# Fitting a Helical Minibinder to a MarR Family Regulator

A tyrosine projects from a strand of the MarR family EPS-associated transcriptional regulator of Burkholderiales, offering both a ring to pack against and a hydroxyl for hydrogen bonding. An 82-residue minibinder was modelled against the surrounding surface. All structures and binding outcomes here were computed, with no affinity measurements behind them.

Target sequence: MPELSSPSAEHSAHLELLRVLEQHPEYSQRQLSRAMGVSLGKTHYLLKALLGKGWVIAQNFQRNDSKLGYLYVLTPAGVSQRFRLTRAFLARKEAEYKMLQTEIATLKGELMGRDEASPSSTAAEFKASHLT

Starting binder: SRLVEEAERDLEEMERNLEEALRRGDPEDIEEVAVVPSVAVEKYLSRIAEAGIDDERARRLIRRLRRFLERLEREGERAERQ

The binder's second helix made most of the initial contacts, including one to that tyrosine, target Y72. Each variant changed the binder alone and was built from the current lead, the best design up to that point.

## The face of the second helix

The first variant combined R24->E, V35->G and K43->Y. Binder R24 had hydrogen-bonded to the backbone of target S66, V35 had rested against target Q29, H44 and K48, and K43 against target G52. The prediction was a regression from the starting design. No reliable pose emerged, so lost valine packing was only one possible cause.

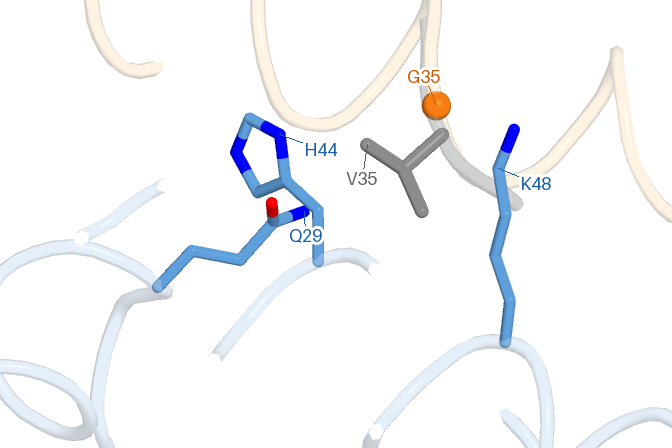
V35->G laid onto the earlier pose, with the old side chain gray, the new residue orange, and target Q29, H44 and K48 blue. These views use one predicted model apiece and draw its polar contacts as dashes; the text counts only contacts that most of the models share.

V36->K and E80->V replaced a valine lying against target A58 and Y70 and a glutamate touching target L40. Once both were in the sequence, predicted affinity was lower. The binder could not be placed with confidence. Lysine may have been costly to bury in a largely nonpolar patch, although it was not tested alone.

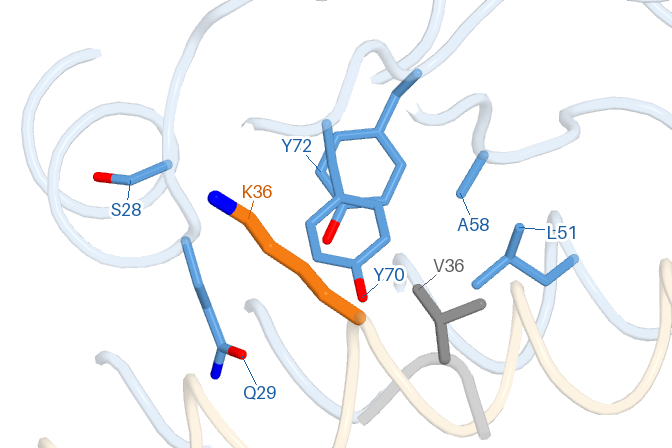
V36->K among target L51, A58, Y70 and Y72.

P37->G removed a second-helix proline that only grazed target Y70. This variant was expected to bind far more tightly, and it became the current lead. Glycine made no steady contact, and binder E80 left target L40, so the contacts did not explain the gain. Proline lacks the amide hydrogen used in helical bonding, and its removal perhaps let the helix settle better.

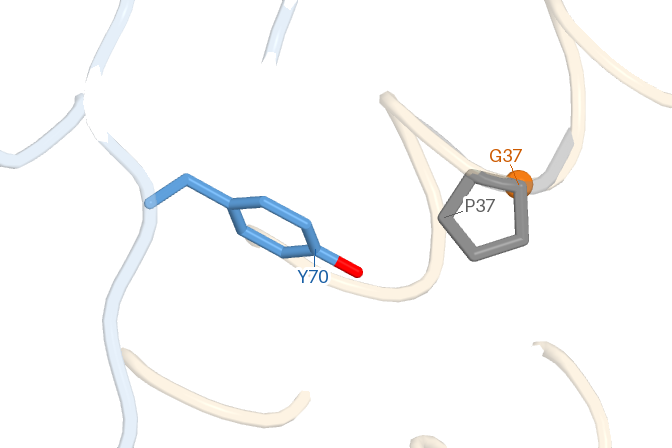
P37->G beside target Y70.

## The glutamates and the helix edge

E31->Y and E32->L replaced adjacent glutamates. Binder E31 had formed a salt bridge with target R30, while E32 had packed against target S28, Q29 and Y70 and hydrogen-bonded to the target's Y72 and Q29 backbone. Owing to the pair, the modelled complex weakened greatly. It had no dependable pose, plausibly because neither replacement could reproduce a carboxylate's interactions.

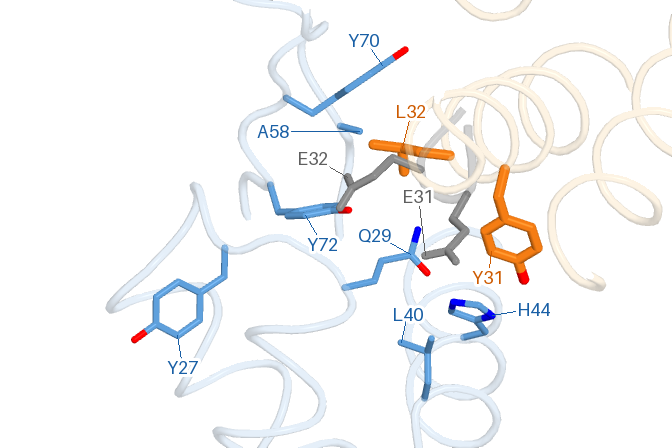
E31->Y and E32->L near target Q29, H44, Y70 and Y72.

E32->G, V35->L and G37->L altered that same hydrogen-bonding glutamate, the valine against target Q29, H44 and K48, and the noncontacting glycine. The computed result was a large step back. Binder L35 reached additionally to target L47 and L51, but G32 merely brushed the target. Its lost hydrogen bonds probably mattered, and binder V39 and K43 also lost packing.

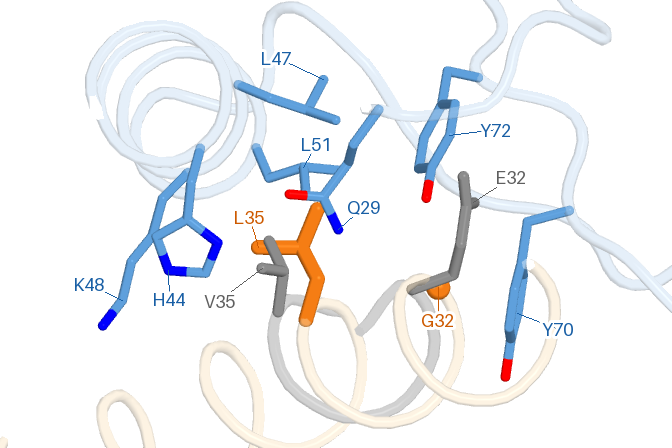
V35->L and E32->G with target Q29, H44, L47, L51 and Y72.

R2->E changed a residue with no steady target contact, and K43->I replaced a lysine that touched target G52 and hydrogen-bonded to the backbone of target L51. With both in place, predicted affinity rose, and this variant became the current lead. Binder E2 remained out of contact and I43 only skimmed target L51. The contacts offered no explanation, and neither change could be credited separately.

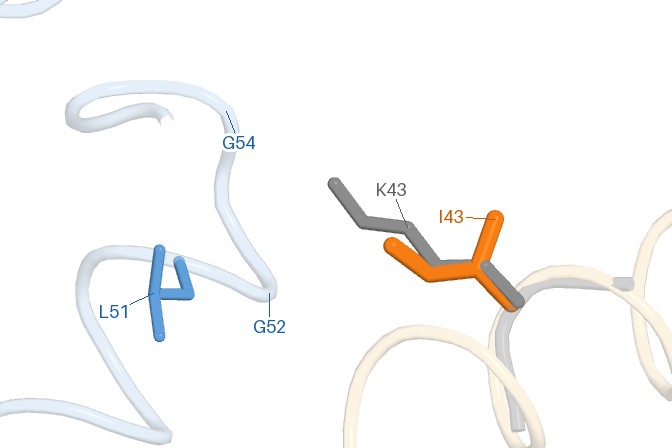
K43->I near target L51, G52 and G54.

## The central contacts and the flanking loop

V35->A shortened the valine nestled among target Q29, H44, L47 and K48. The variant was expected to bind far more weakly than the current lead. Alanine made only glancing contact with target Q29 and H44, while binder E28 and E31 lost packing against target S28 and H44, respectively. In this background, valine's bulk apparently helped seat the helix.

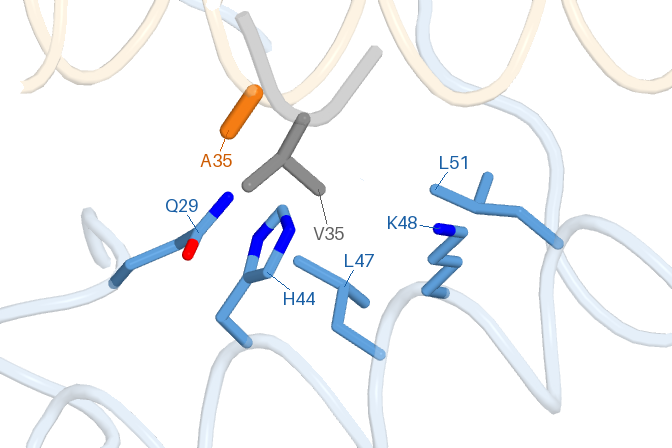
V35->A among target Q29, H44, L47, K48 and L51.

E20->D, D29->S and E31->R came together. Binder E20 had leaned on target L68, D29 had grazed target K67, and E31 had paired with target R30 while touching target H44. These changes left the predicted complex much weaker. No trustworthy pose resulted, but repulsion between the new arginine and target R30 was a reasonable suspect.

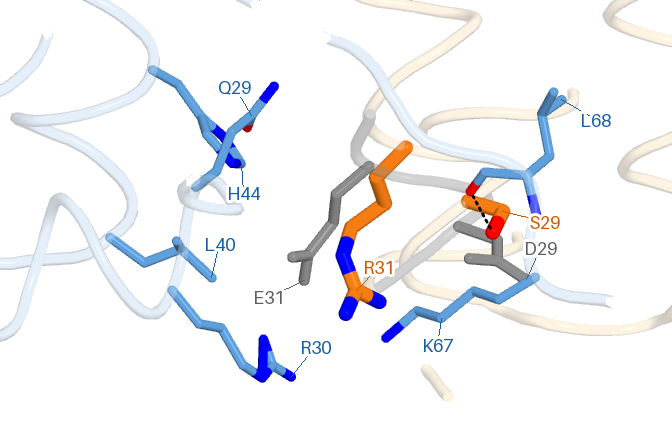
E31->R and D29->S with target R30, H44, K67 and L68.

V35->S put a small polar group where valine had met target Q29, H44, L47 and K48. The prediction was a steep regression. Serine hydrogen-bonded to target Q29 and H44, and polar contacts appeared elsewhere, but binder E28 lost target S28 and E31 lost target H44. New hydrogen bonds must repay the cost of displacing water, and these seemingly could not offset the missing packing.

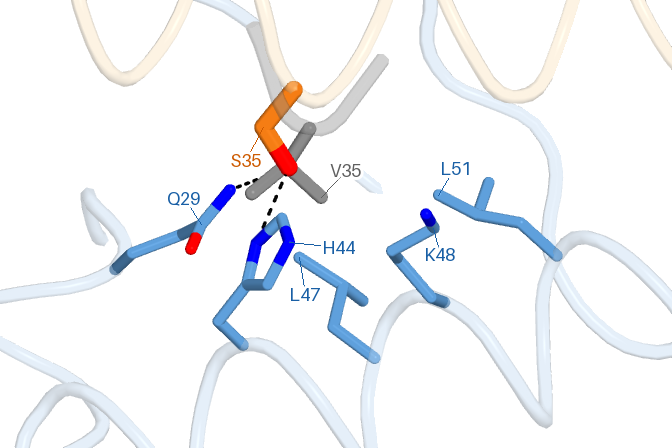
V35->S among target Q29, H44, L47, K48 and L51.

E28->A and V35->R replaced a glutamate that hydrogen-bonded to target S28 and lay against target R30, along with the same central valine. Once both were introduced, computed affinity fell sharply. The binding geometry was uncertain. Arginine may have been too long for the space and unwelcome beside target K48, although losing the glutamate could also have contributed.

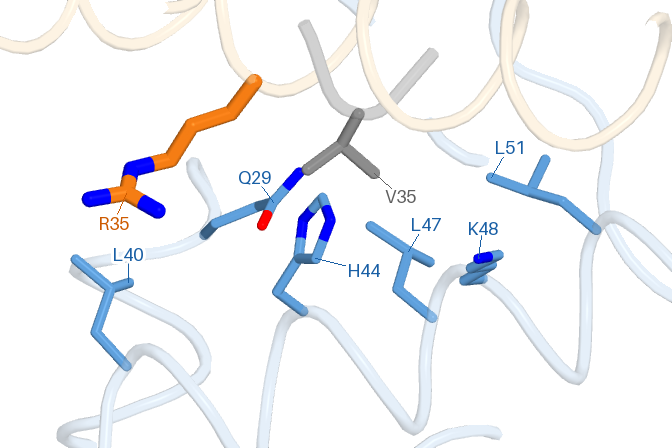
V35->R near target Q29, L40, H44 and K48.

E20->H, R24->K and V33->S changed the surface facing a target loop, where binder E20 and V33 had touched target L68 and R24 had touched target S66. Much weaker binding was expected of this variant. It yielded no convincing pose, leaving open which change mattered most. Together they may have loosened the packing around the loop's leucine.

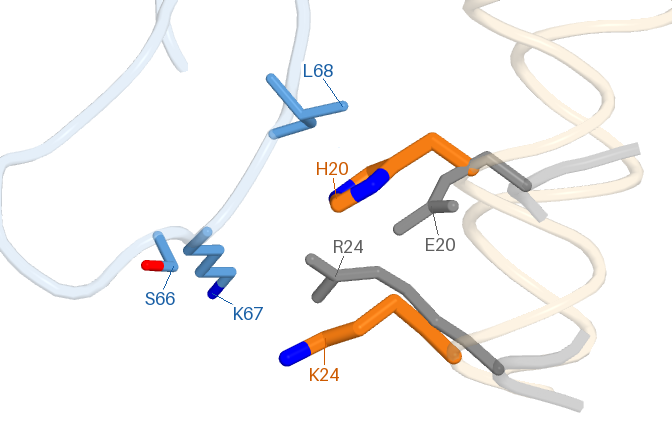
R24->K and E20->H beside target S66, K67 and L68.

## Where the second and third helices meet the target

E32->R, V35->I and E80->S replaced the glutamate bonded to target Q29 and Y72, the valine beside target H44, and a glutamate then hydrogen-bonded to the backbone of target G41. Owing to these changes, the modelled complex weakened severely. No pose was well supported. Charge reversal at binder position 32 seemed the likeliest cause, since arginine's side chain cannot accept a backbone amide's hydrogen bond.

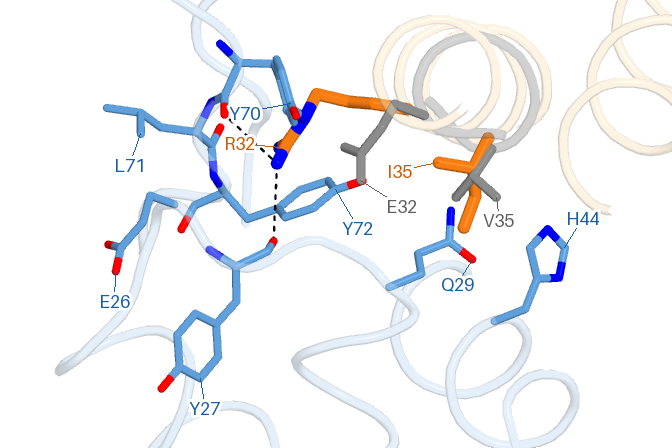
E32->R and V35->I with target Q29, H44, Y70 and Y72.

V35->A, I43->K and E80->L followed. Binder V35 had packed among target Q29, H44, L47 and K48, I43 had skimmed target L51, and E80 had bonded to the backbone of target G41. The prediction was an improvement, and all three changes passed into the current lead.

Binder A35 touched its neighbours only lightly, but L80 packed against target L40 and H44, and K43 regained target L51 and G52. The backbones of binder E31 and A79 also gained hydrogen bonds to target Q29 and R30, respectively. Because alanine alone had fared badly, its companions presumably supplied support that made a small residue acceptable.

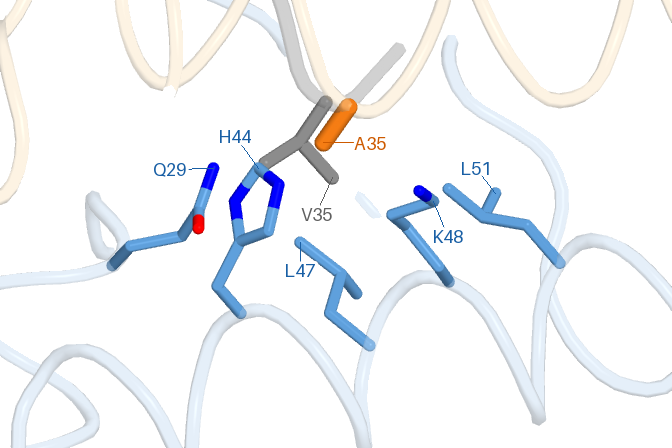
V35->A with target Q29, H44, L47, K48 and L51.

E13->S and E32->K replaced one glutamate that grazed target R63 and another that bridged the target's Y72 and Q29 backbone. With these in the sequence, predicted affinity was far lower. Binder S13 made no steady contact, and the pose shifted as K32 bonded to the backbones of target E26, Y27 and Y70. Lysine, a hydrogen-bond donor, apparently found new partners at the expense of a better arrangement.

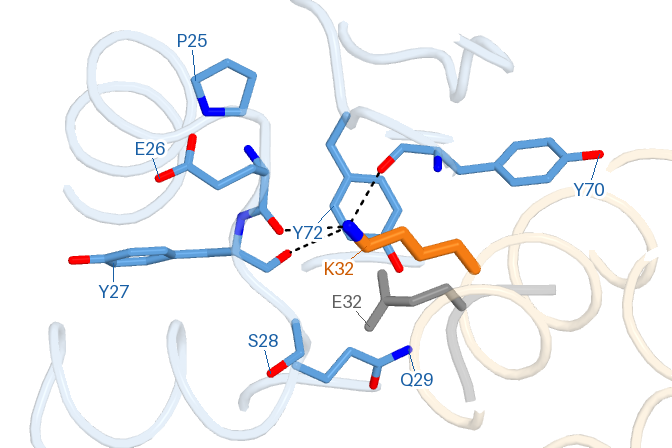
E32->K near target E26, Y27, Q29, Y70 and Y72.

L80->E restored the original glutamate where leucine had covered target L40 and H44. This variant was expected to bind far more weakly than the current lead. Glutamate made no lasting contact, and binder E31 lost its salt bridge to target R30, although binder E28 gained one. This single change isolated the leucine's value, suggesting that its nonpolar packing steadied the interface when binder position 35 was alanine.

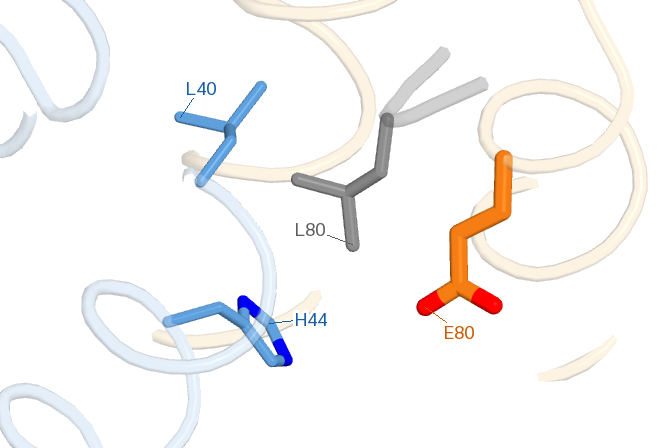
L80->E beside target L40 and H44.

## The tyrosine patch and its polar rim

E13->D, D29->E and V36->L each preserved side-chain character. Binder E13 had brushed target R63, D29 had touched target L68, and V36 had fitted against target A58, Y70 and Y72. Together the changes greatly weakened the predicted complex. Binder L36 reached target L51 but lost Y72, E29 only grazed target K67, and D13 had no steady partner. Binder E28 also lost its hydrogen bond to target S28. Shape seemingly mattered even with chemistry conserved.

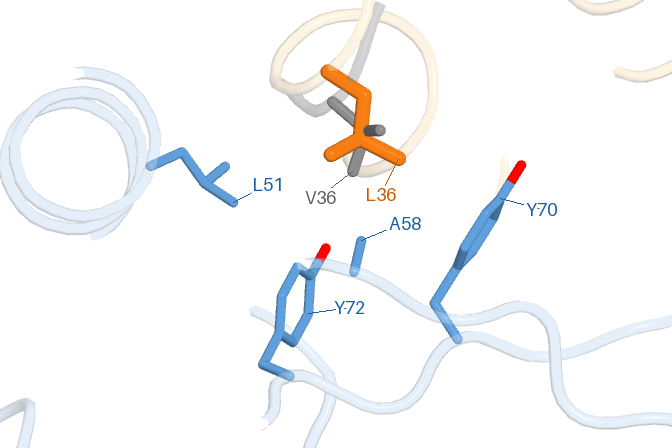
V36->L among target L51, A58, Y70 and Y72.

P27->S, E32->Y and Q82->V exchanged a proline and a glutamine that lightly touched target R30, plus the glutamate bonded to target Q29 and Y72. The computed outcome was a major regression. The binder had no reliable placement. Tyrosine was probably a poor substitute for the smaller carboxylate, though the other changes could have shared the blame.

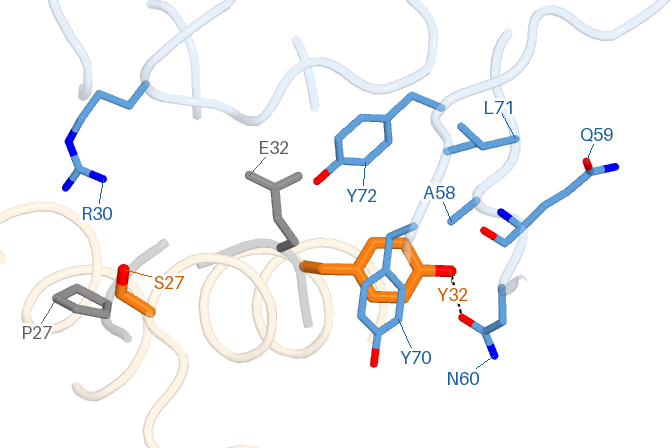
E32->Y and P27->S with target R30, A58, Y70 and Y72.

E20->D and E28->R shortened a glutamate resting on target L68 and reversed the charge of one contacting target S28 and R30. Once both were present, predicted affinity was lower. Binder D20 lost steady contact, while R28 retained packing against target R30 but no bond to S28. Binder D29 and K43 lost packing too. Shorter reach and neighbouring positive charges were both plausible penalties.

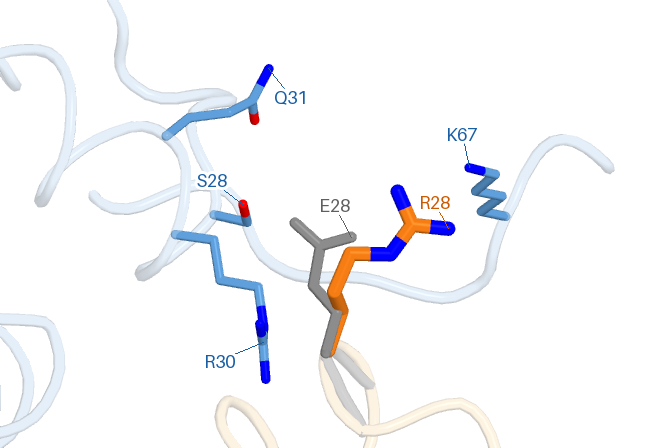
E28->R near target S28, R30, Q31 and K67.

## The interface as a whole

The best design carried R2->E, V35->A, P37->G and E80->L, with binder position 43 returned to lysine. It had a confidently modelled interface and was predicted to bind far better than the starting design.

Final binder: SELVEEAERDLEEMERNLEEALRRGDPEDIEEVAAVGSVAVEKYLSRIAEAGIDDERARRLIRRLRRFLERLEREGERALRQ

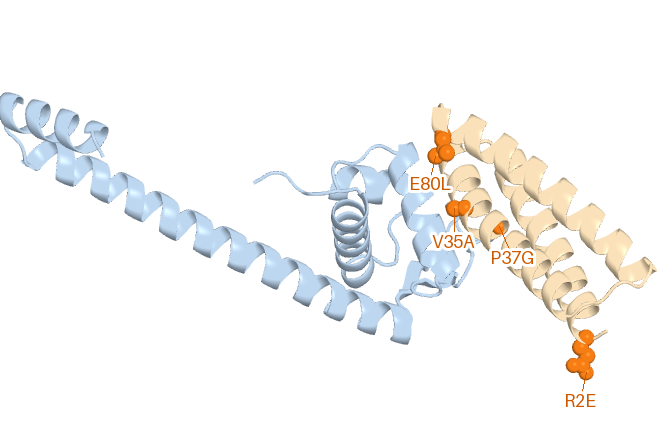
The final complex, with the target pale blue, the binder pale orange, and side chains differing from the start as orange spheres.

The predictions favored an acidic cluster on the binder's second helix: E32 accepting hydrogen bonds from the target's Y72 and Q29 backbone, E31 pairing with target R30, and E28 bonding to target S28. Every variant that replaced one of them fared worse, although each also carried other changes.

Beside this cluster, the favored designs kept compact nonpolar side chains, with binder V36 against target A58, Y70 and Y72, and the never-varied V39 against target K48 and L51. Binder E20 and D29 lined target L68. Glycine was strongly preferred to proline at binder position 37. Position 35 depended on context: valine was preferred until alanine arrived with K43 and L80, and that combination needed the leucine against target L40 and H44.

The predictions argued against positive charges in the acidic cluster, polar or charged residues at binder positions 35 and 36, and trimming the central packing without support elsewhere.